Designing a minibinder for Pseudoalteromonas signal peptidase I

The starting design is a 94-residue minibinder that sits around the N-terminal strand of its target, signal peptidase I from Pseudoalteromonas.

Target sequence: MKFRIILLIFSITLFTTSCDAASGGKLEALTENMLPAIPVGSKVVIDSKAYTEGEISRGDIVLLSPSHNKSSFIITRIVGLPGETIEIKGESVFINGEELVENYAYYNNSRNAVVNDVMPTRIQPEMYYVLGDNRYNSFDSRRFGAVSKTDINGKVVKIEK

Starting design: DEVDVINEAPELFKSEEELKEFVDLVVELIEEAYALGKRSGLIEFIFNGRIYYLAFKFVGETDPLAVVFTEFPSKEMIENNINYLRRYMEKLDQ

Folding the sequences together gives this model.
Amino acid sequence: MKFRIILLIFSITLFTTSCDAASGGKLEALTENMLPAIPVGSKVVIDSKAYTEGEISRGDIVLLSPSHNKSSFIITRIVGLPGETIEIKGESVFINGEELVENYAYYNNSRNAVVNDVMPTRIQPEMYYVLGDNRYNSFDSRRFGAVSKTDINGKVVKIEK
Amino acid sequence: DEVDVINEAPELFKSEEELKEFVDLVVELIEEAYALGKRSGLIEFIFNGRIYYLAFKFVGETDPLAVVFTEFPSKEMIENNINYLRRYMEKLDQ
């Protein structure tokens, strides 16, 4: 018996970082995952206390730090909220069966990209589903699943291009 | 066997030779699982002193999709990354 094996070697703990510290207490965007809203080299200002008392809202751009790797930081967008069912078919996102209008979503040069469709998935309590704006070039919940509120370290409140 | 490797963690390996040894081990694990009648599963294994987790799922009789994780994966992580590979395979076959 001869097999055709497709093997993916995946590590969420090895530097999935999309930003890094910059002077003045800001972060600098390192990847294209939030294009066009956040170009590579942009400085971003994080309000680390935005969610101490406040709720995380759909559409917020957040700083994500996975609990397994505190040196890994990802800037990404909240698209799915706790208790919702998210489904992704092609370039359309559905929340609770209804298509979500996403003016920030960017679909460029898809011919060479592998894009996951996402079967209807119930987002557990206190979990959030994140997607980068640059849908064909983003490491996000389509690969690592929904994220805990405790992994969300703050809200992006200013982008300096 | 034919193996198409998508290595999203190249820093895990010192050389192409070490990667080849790793891939050969993964292939052996999949072949052994198949011989035992397993067509999907999660296998914990050690390579060069580090623990890895191999999730695999056969498409038909001869097309295993395989994902190696460096931490114990959730069911969602397994499903998402197997689905990613299924889409990758579909594009190769176009």

The binder's first and fourth strands flank this segment and hydrogen-bond to its backbone. The binder's first helix covers target Phe3, Ile5, Leu7 and Ile9, while its second lies over Ile6, Leu8 and Phe10 and reaches the target regions around Asn116 and Arg143. All structures and binding effects described here come from computation, not experiment. Each variant alters the binder in the best design so far and is judged against that design.

D1N with D4Y scores about level with the start and is not carried forward. Binder Asn1 keeps the hydrogen bond to the backbone of target Phe3 but loses the packing there. Tyr4 preserves the strand pairing and adds contact with target Arg4 and Ile6, for no net gain.

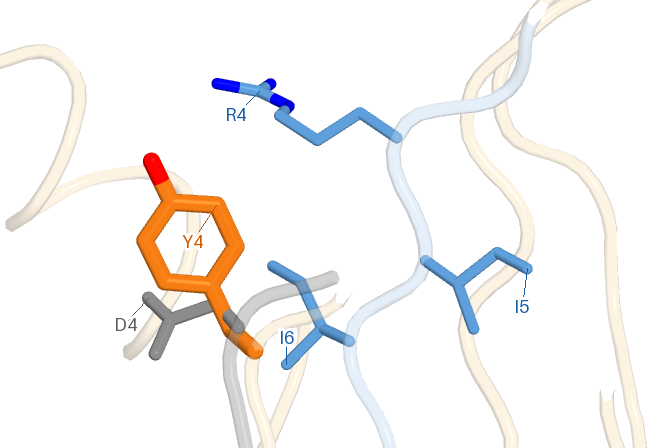
D4Y beside target Arg4, Ile5 and Ile6, with the old side chain in gray, the new one in orange and target residues in blue. These views use one predicted model apiece and draw its polar contacts as dashes; the text counts only contacts that most of the models share.

Y84I with R87Y is predicted to bind more weakly, and the variant cannot be placed reliably on the target. Binder Tyr84 had rested against target Val114, Asn116 and Arg143, and Arg87 had a salt bridge to target Asp117. Losing a broad ring or a positive charge could each be responsible.

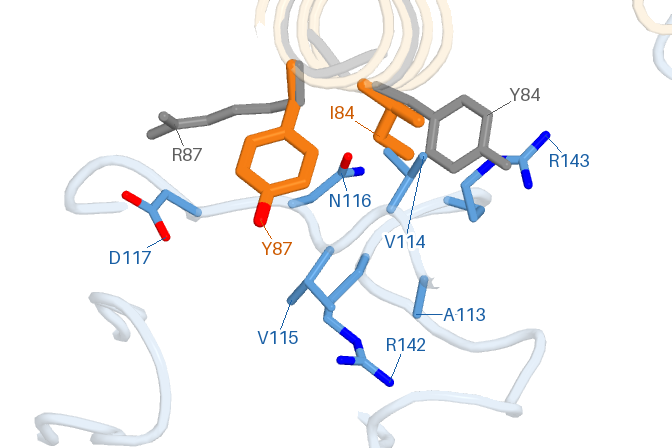
R87Y and Y84I laid onto the earlier design's pose, near target Val114, Asn116, Asp117 and Arg143.

V67L with Y84Q scores below the start, also with an uncertain placement. Leucine adds bulk where binder Val67 met target Leu8, and glutamine takes away the aromatic face of Tyr84. The two effects cannot be separated.

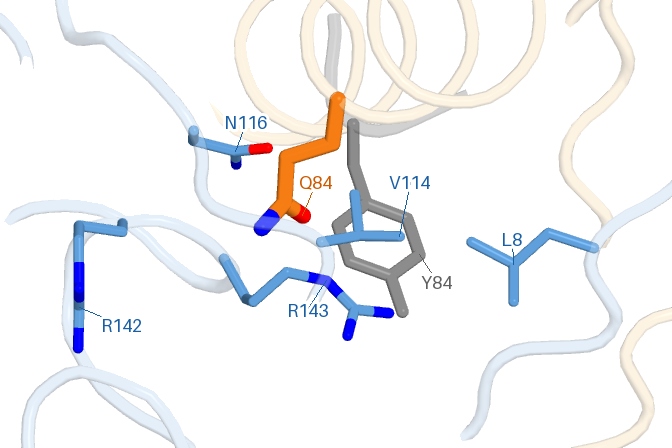
Y84Q laid onto the earlier design's pose, near target Leu8, Val114, Asn116 and Arg143.

With D4Y and N81W, the modelled interface deteriorates and no dependable pose emerges. Since Tyr4 was tolerated earlier, the tryptophan is the likelier cause. Binder Asn81 had touched target Leu8 and hydrogen-bonded to both the backbone and side chain of Arg143, an arrangement a large ring would struggle to reproduce.

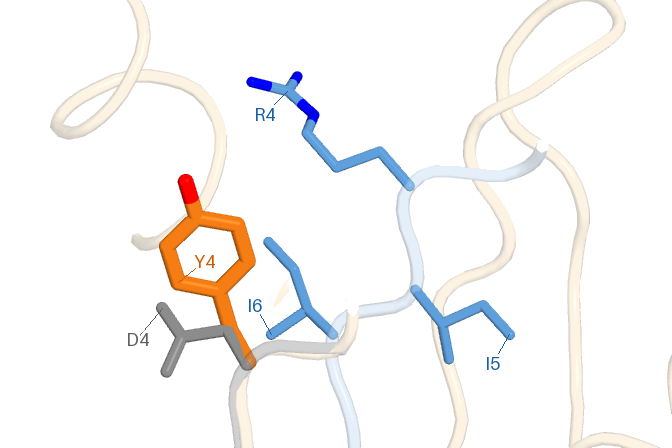
D4Y laid onto the earlier design's pose, beside target Arg4, Ile5 and Ile6.

The combination V23Y, A66V and Y84L is predicted to be damaging, and leaves the binding mode unclear. Binder Val23 and Ala66 both adjoined target Leu7, so enlarging them may crowd it. Replacing the Tyr84 ring could also contribute.

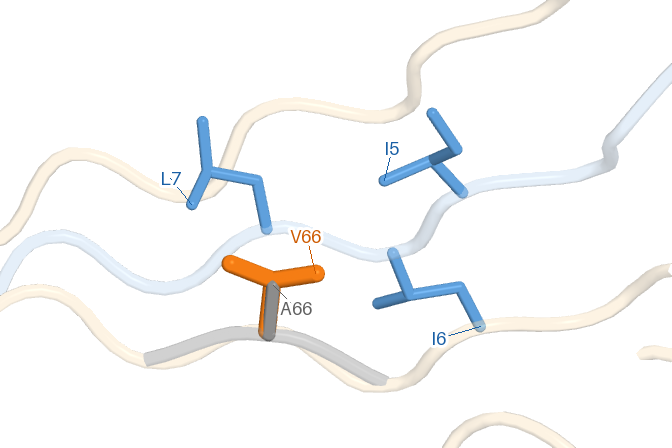
A66V laid onto the earlier design's pose, beside target Ile5, Ile6 and Leu7.

D1S with I6V is predicted to bind much more tightly, and becomes the best design so far. Binder Ser1 keeps the contacts with target Phe3, while Val6 still pairs with target Leu7 and Ile9 and touches Leu8. The differences lie elsewhere: binder Asn83 and Arg87 gain hydrogen bonds to target Asn116 and the Val115 backbone, and Lys91 reaches target Asn112. Packing is lost between binder Val23 and target Leu7, and between binder Tyr84 and target Asn116. The smaller valine may let the complex settle differently, though neither change is tested alone.

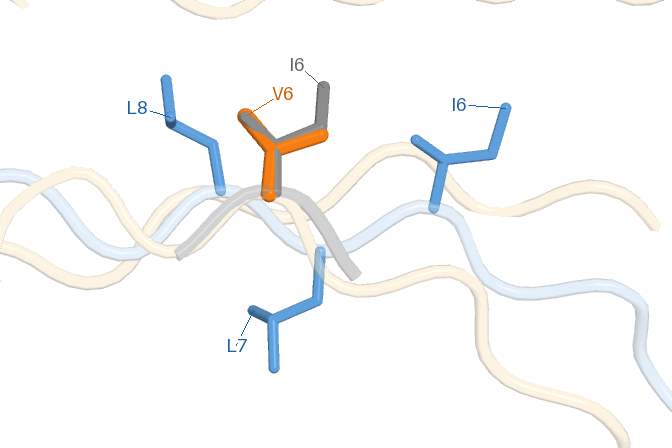
I6V beside target Ile6, Leu7 and Leu8.

L12F, A66G and E71L together score far below this new design, with no trustworthy pose. Binder Leu12 had touched target Leu14, and Glu71 had a hydrogen bond to target His68 that leucine's side chain cannot make. Glycine at position 66 could also loosen the strand that pairs with target Ile6 and Leu8.

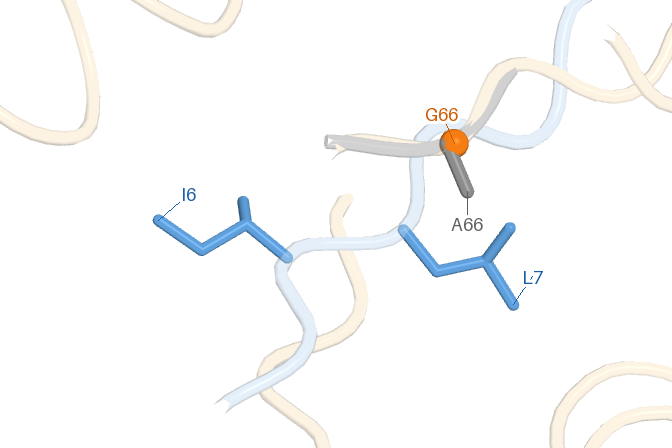
A66G laid onto the earlier design's pose, beside target Ile6 and Leu7.

E61R with Y84Q is predicted to bind much more weakly, and its position on the target is doubtful. Binder Glu61 only grazed target Phe3, whereas Tyr84 lay against target Val114 and Arg143. That casts more suspicion on the lost ring, although the charge reversal may matter too.

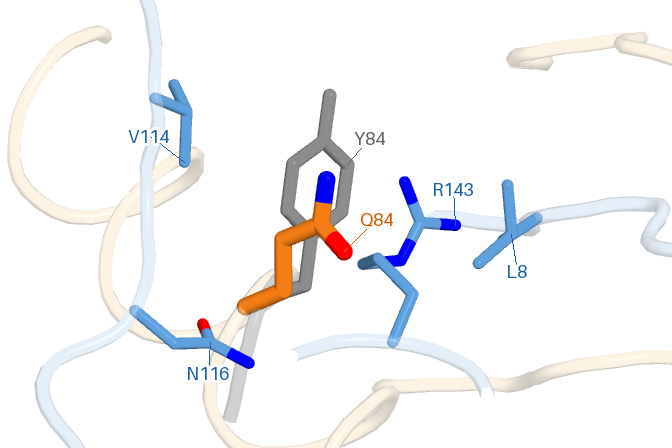
Y84Q laid onto the earlier design's pose, near target Leu8, Val114, Asn116 and Arg143.

With E2W and N83E, the modelled interface improves, and both changes are carried forward. Binder Trp2 makes the same backbone hydrogen bonds to target Phe3 and Ile5 as the glutamate did. Glu83 still touches target Asn116 but gives up the hydrogen bond, and binder Asn80 loses its bond to the target Ser141 backbone. These contacts do not explain the gain.

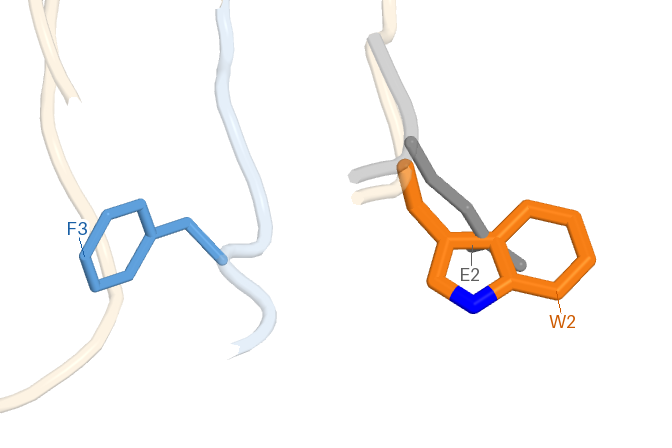
E2W beside target Phe3.

P64V with E83N scores below the best design so far. Binder Val64 retains contact with target Phe3 and Ile5 and, having the amide hydrogen that proline lacks, adds a backbone bond to target Arg4. However, the restored Asn83 hardly reaches target Asn116, and binder Lys91 loses its bond to the target Asn112 backbone. The looser hold on this loop may outweigh the extra pairing.

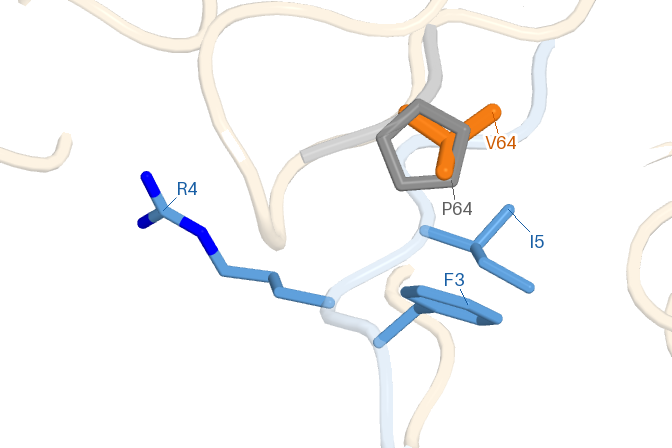
P64V beside target Phe3, Arg4 and Ile5.

The trio S15D, K20E and G60A is predicted to be advantageous and becomes the best design so far. None of these positions has a lasting target contact before or after. Elsewhere, binder Ile30 gains contact with target Phe3, Asn80 recovers its bond to the target Ser141 backbone, and Glu71 leaves target Thr13. The benefit is presumably indirect, perhaps from added negative charge or from alanine stiffening the third strand.

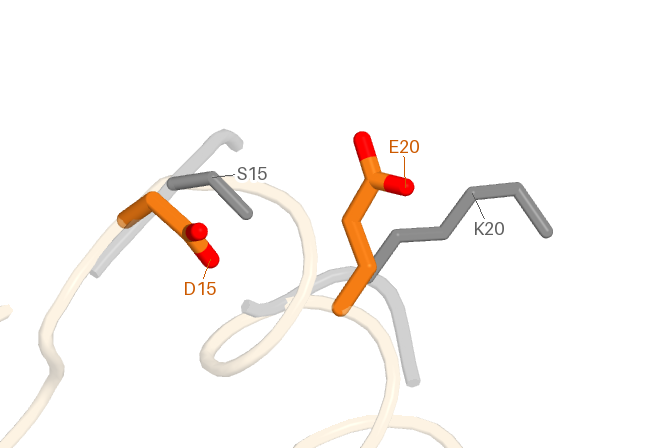
S15D and K20E, with no target residue close enough to be drawn.

V5F with N7V is predicted to bind much more weakly. Binder Phe5 makes firmer contact with target Leu7 than valine did, but Val7 only brushes target Ile9, which asparagine had rested against. Binder Ile30 and Thr62 also lose contact with target Phe3, as does binder Tyr88 with target Ile6. The bulky ring may disturb the fit along the strand.

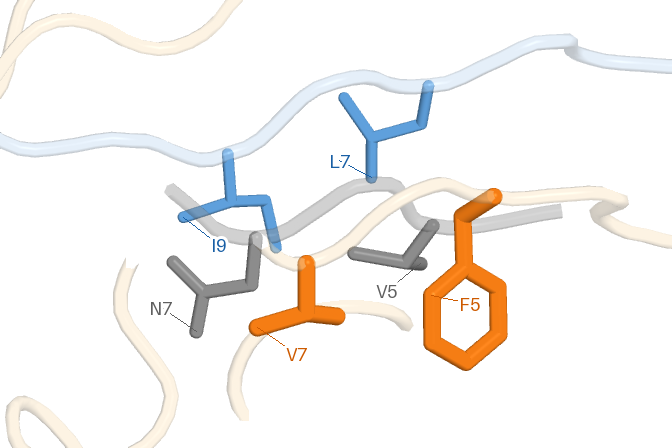
V5F and N7V beside target Leu7 and Ile9.

N81Q, R87Y and D93Q score far below the best design so far and yield no convincing pose. Neutral residues cannot keep the salt bridges from binder Arg87 to target Asp117 or from binder Asp93 to target Arg4. Glutamine may also be too long for the bonds that binder Asn81 made to target Arg143.

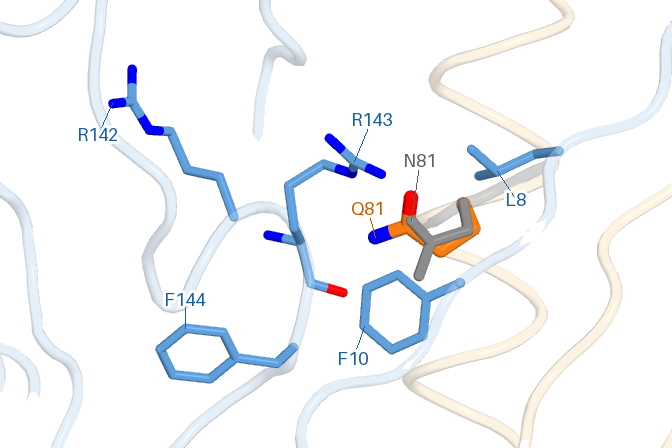
N81Q laid onto the earlier design's pose, near target Leu8, Phe10 and Arg143.

Under V67F and K91N, the modelled interface deteriorates sharply and the placement becomes unreliable. Binder Lys91 had stretched along target Val114 and hydrogen-bonded to Asn112 and the Ala113 backbone, probably beyond asparagine's reach. Phenylalanine at position 67 may also crowd target Leu8.

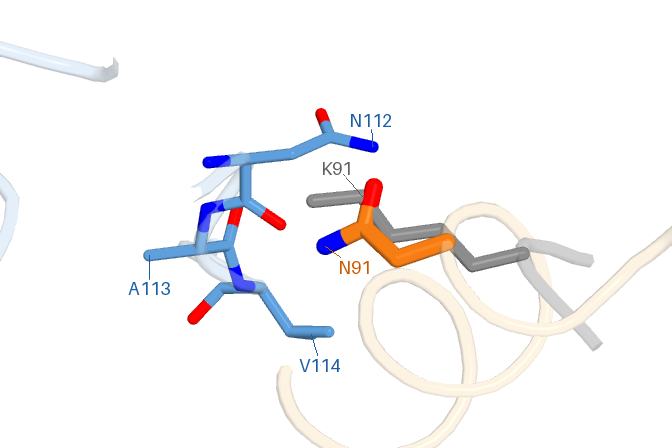
K91N laid onto the earlier design's pose, near target Asn112, Ala113 and Val114.

V5A with F69R is predicted to be highly damaging, with the pose again unresolved. Binder Val5 had little contact with the target, but Phe69 lay against target Phe10. Putting a charge in place of that aromatic partner is the more obvious suspect.

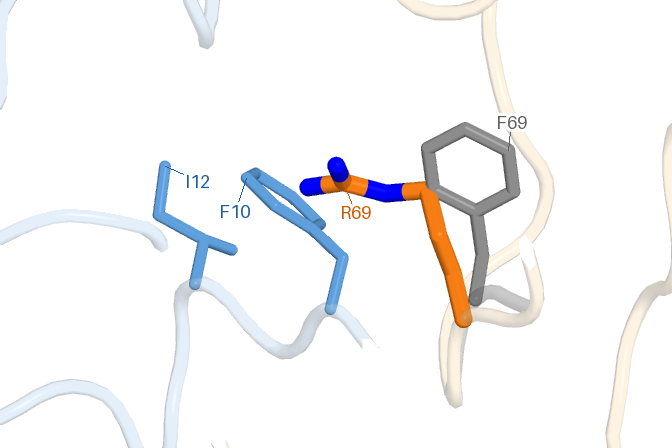
F69R laid onto the earlier design's pose, near target Phe10 and Ile12.

W2E with K91A is predicted to bind more weakly. The backbone pairing at binder position 2 is unchanged, but Ala91 loses lysine's hydrogen bonds to target Asn112 and Ala113 and scarcely meets Val114. This points to the lysine, though the tryptophan was part of an earlier gain and its removal may count too.

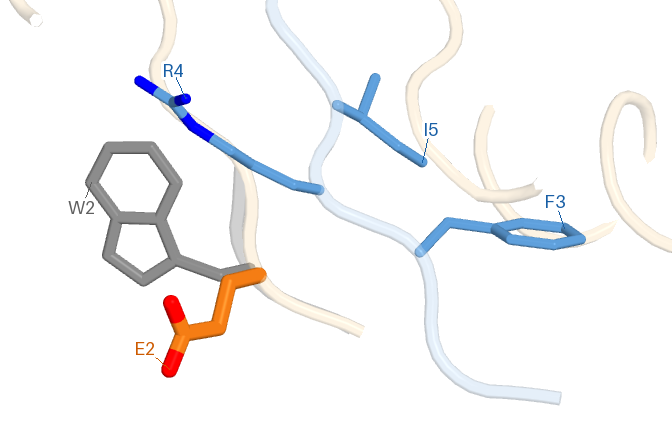
W2E beside target Phe3, Arg4 and Ile5.

V68K with F69H scores far below the best design so far and cannot be positioned with confidence. Binder Val68 had paired with the backbone of target Leu8 and Phe10, and Phe69 had met the target Phe10 ring. More polar residues probably suit this hydrophobic stretch poorly.

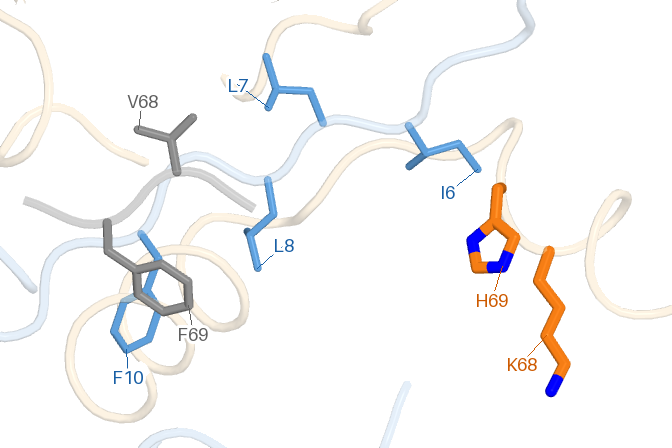
V68K and F69H laid onto the earlier design's pose, near target Ile6, Leu7, Leu8 and Phe10.

With F13R and A66L, the modelled interface deteriorates. Binder Arg13 loses phenylalanine's contact with target Ile9, although binder Ala9 moves in there. Leu66 keeps its backbone bonds and adds contact with target Ile5 and Leu7, but binder Ile30 loses target Ile5 and binder Pro64 loses its bond to target Ile6. The leucine may be displacing its neighbours.

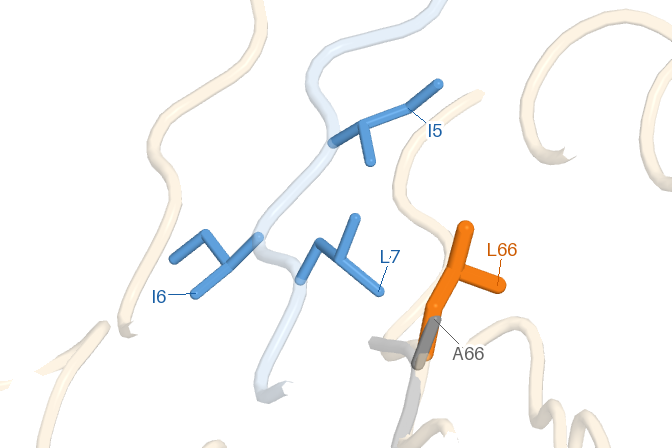
A66L beside target Ile5, Ile6 and Leu7.

The best design overall carries D1S, E2W, I6V, S15D, K20E, G60A and N83E. It is predicted to bind much more tightly than the start, and its interface is modelled with confidence.

Final design: SWVDVVNEAPELFKDEEELEEFVDLVVELIEEAYALGKRSGLIEFIFNGRIYYLAFKFVAETDPLAVVFTEFPSKEMIENNIEYLRRYMEKLDQ

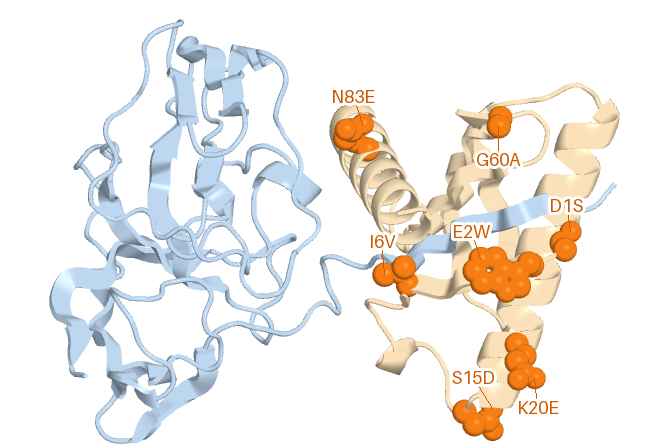
The whole final complex, with the target in pale blue, the binder in pale orange and side chains that differ from the start as orange spheres.

The predictions favor a binder that pairs with both edges of the target strand from Phe3 to Phe10 and encloses its hydrophobic side chains without crowding them. On the binder, that means valine at 6, compact residues at 66 and 67, a nonpolar one at 68, and phenylalanines at 13 and 69 facing target Ile9 and Phe10.

Along the binder's second helix, they favor a short amide at 81 for target Arg143, a tyrosine at 84 against target Val114 and Arg143, and long positive side chains at 87 and 91 for target Asp117 and Asn112. Binder Asp93 supplies the opposite charge for target Arg4. Because changes always came in groups, these preferences remain inferences. Within that limit, the things to avoid are extra bulk or polarity where the binder encloses the target strand, removal of the Tyr84 ring, and shortening or neutralizing the side chains that reach the target loop from Asn112 to Asp117.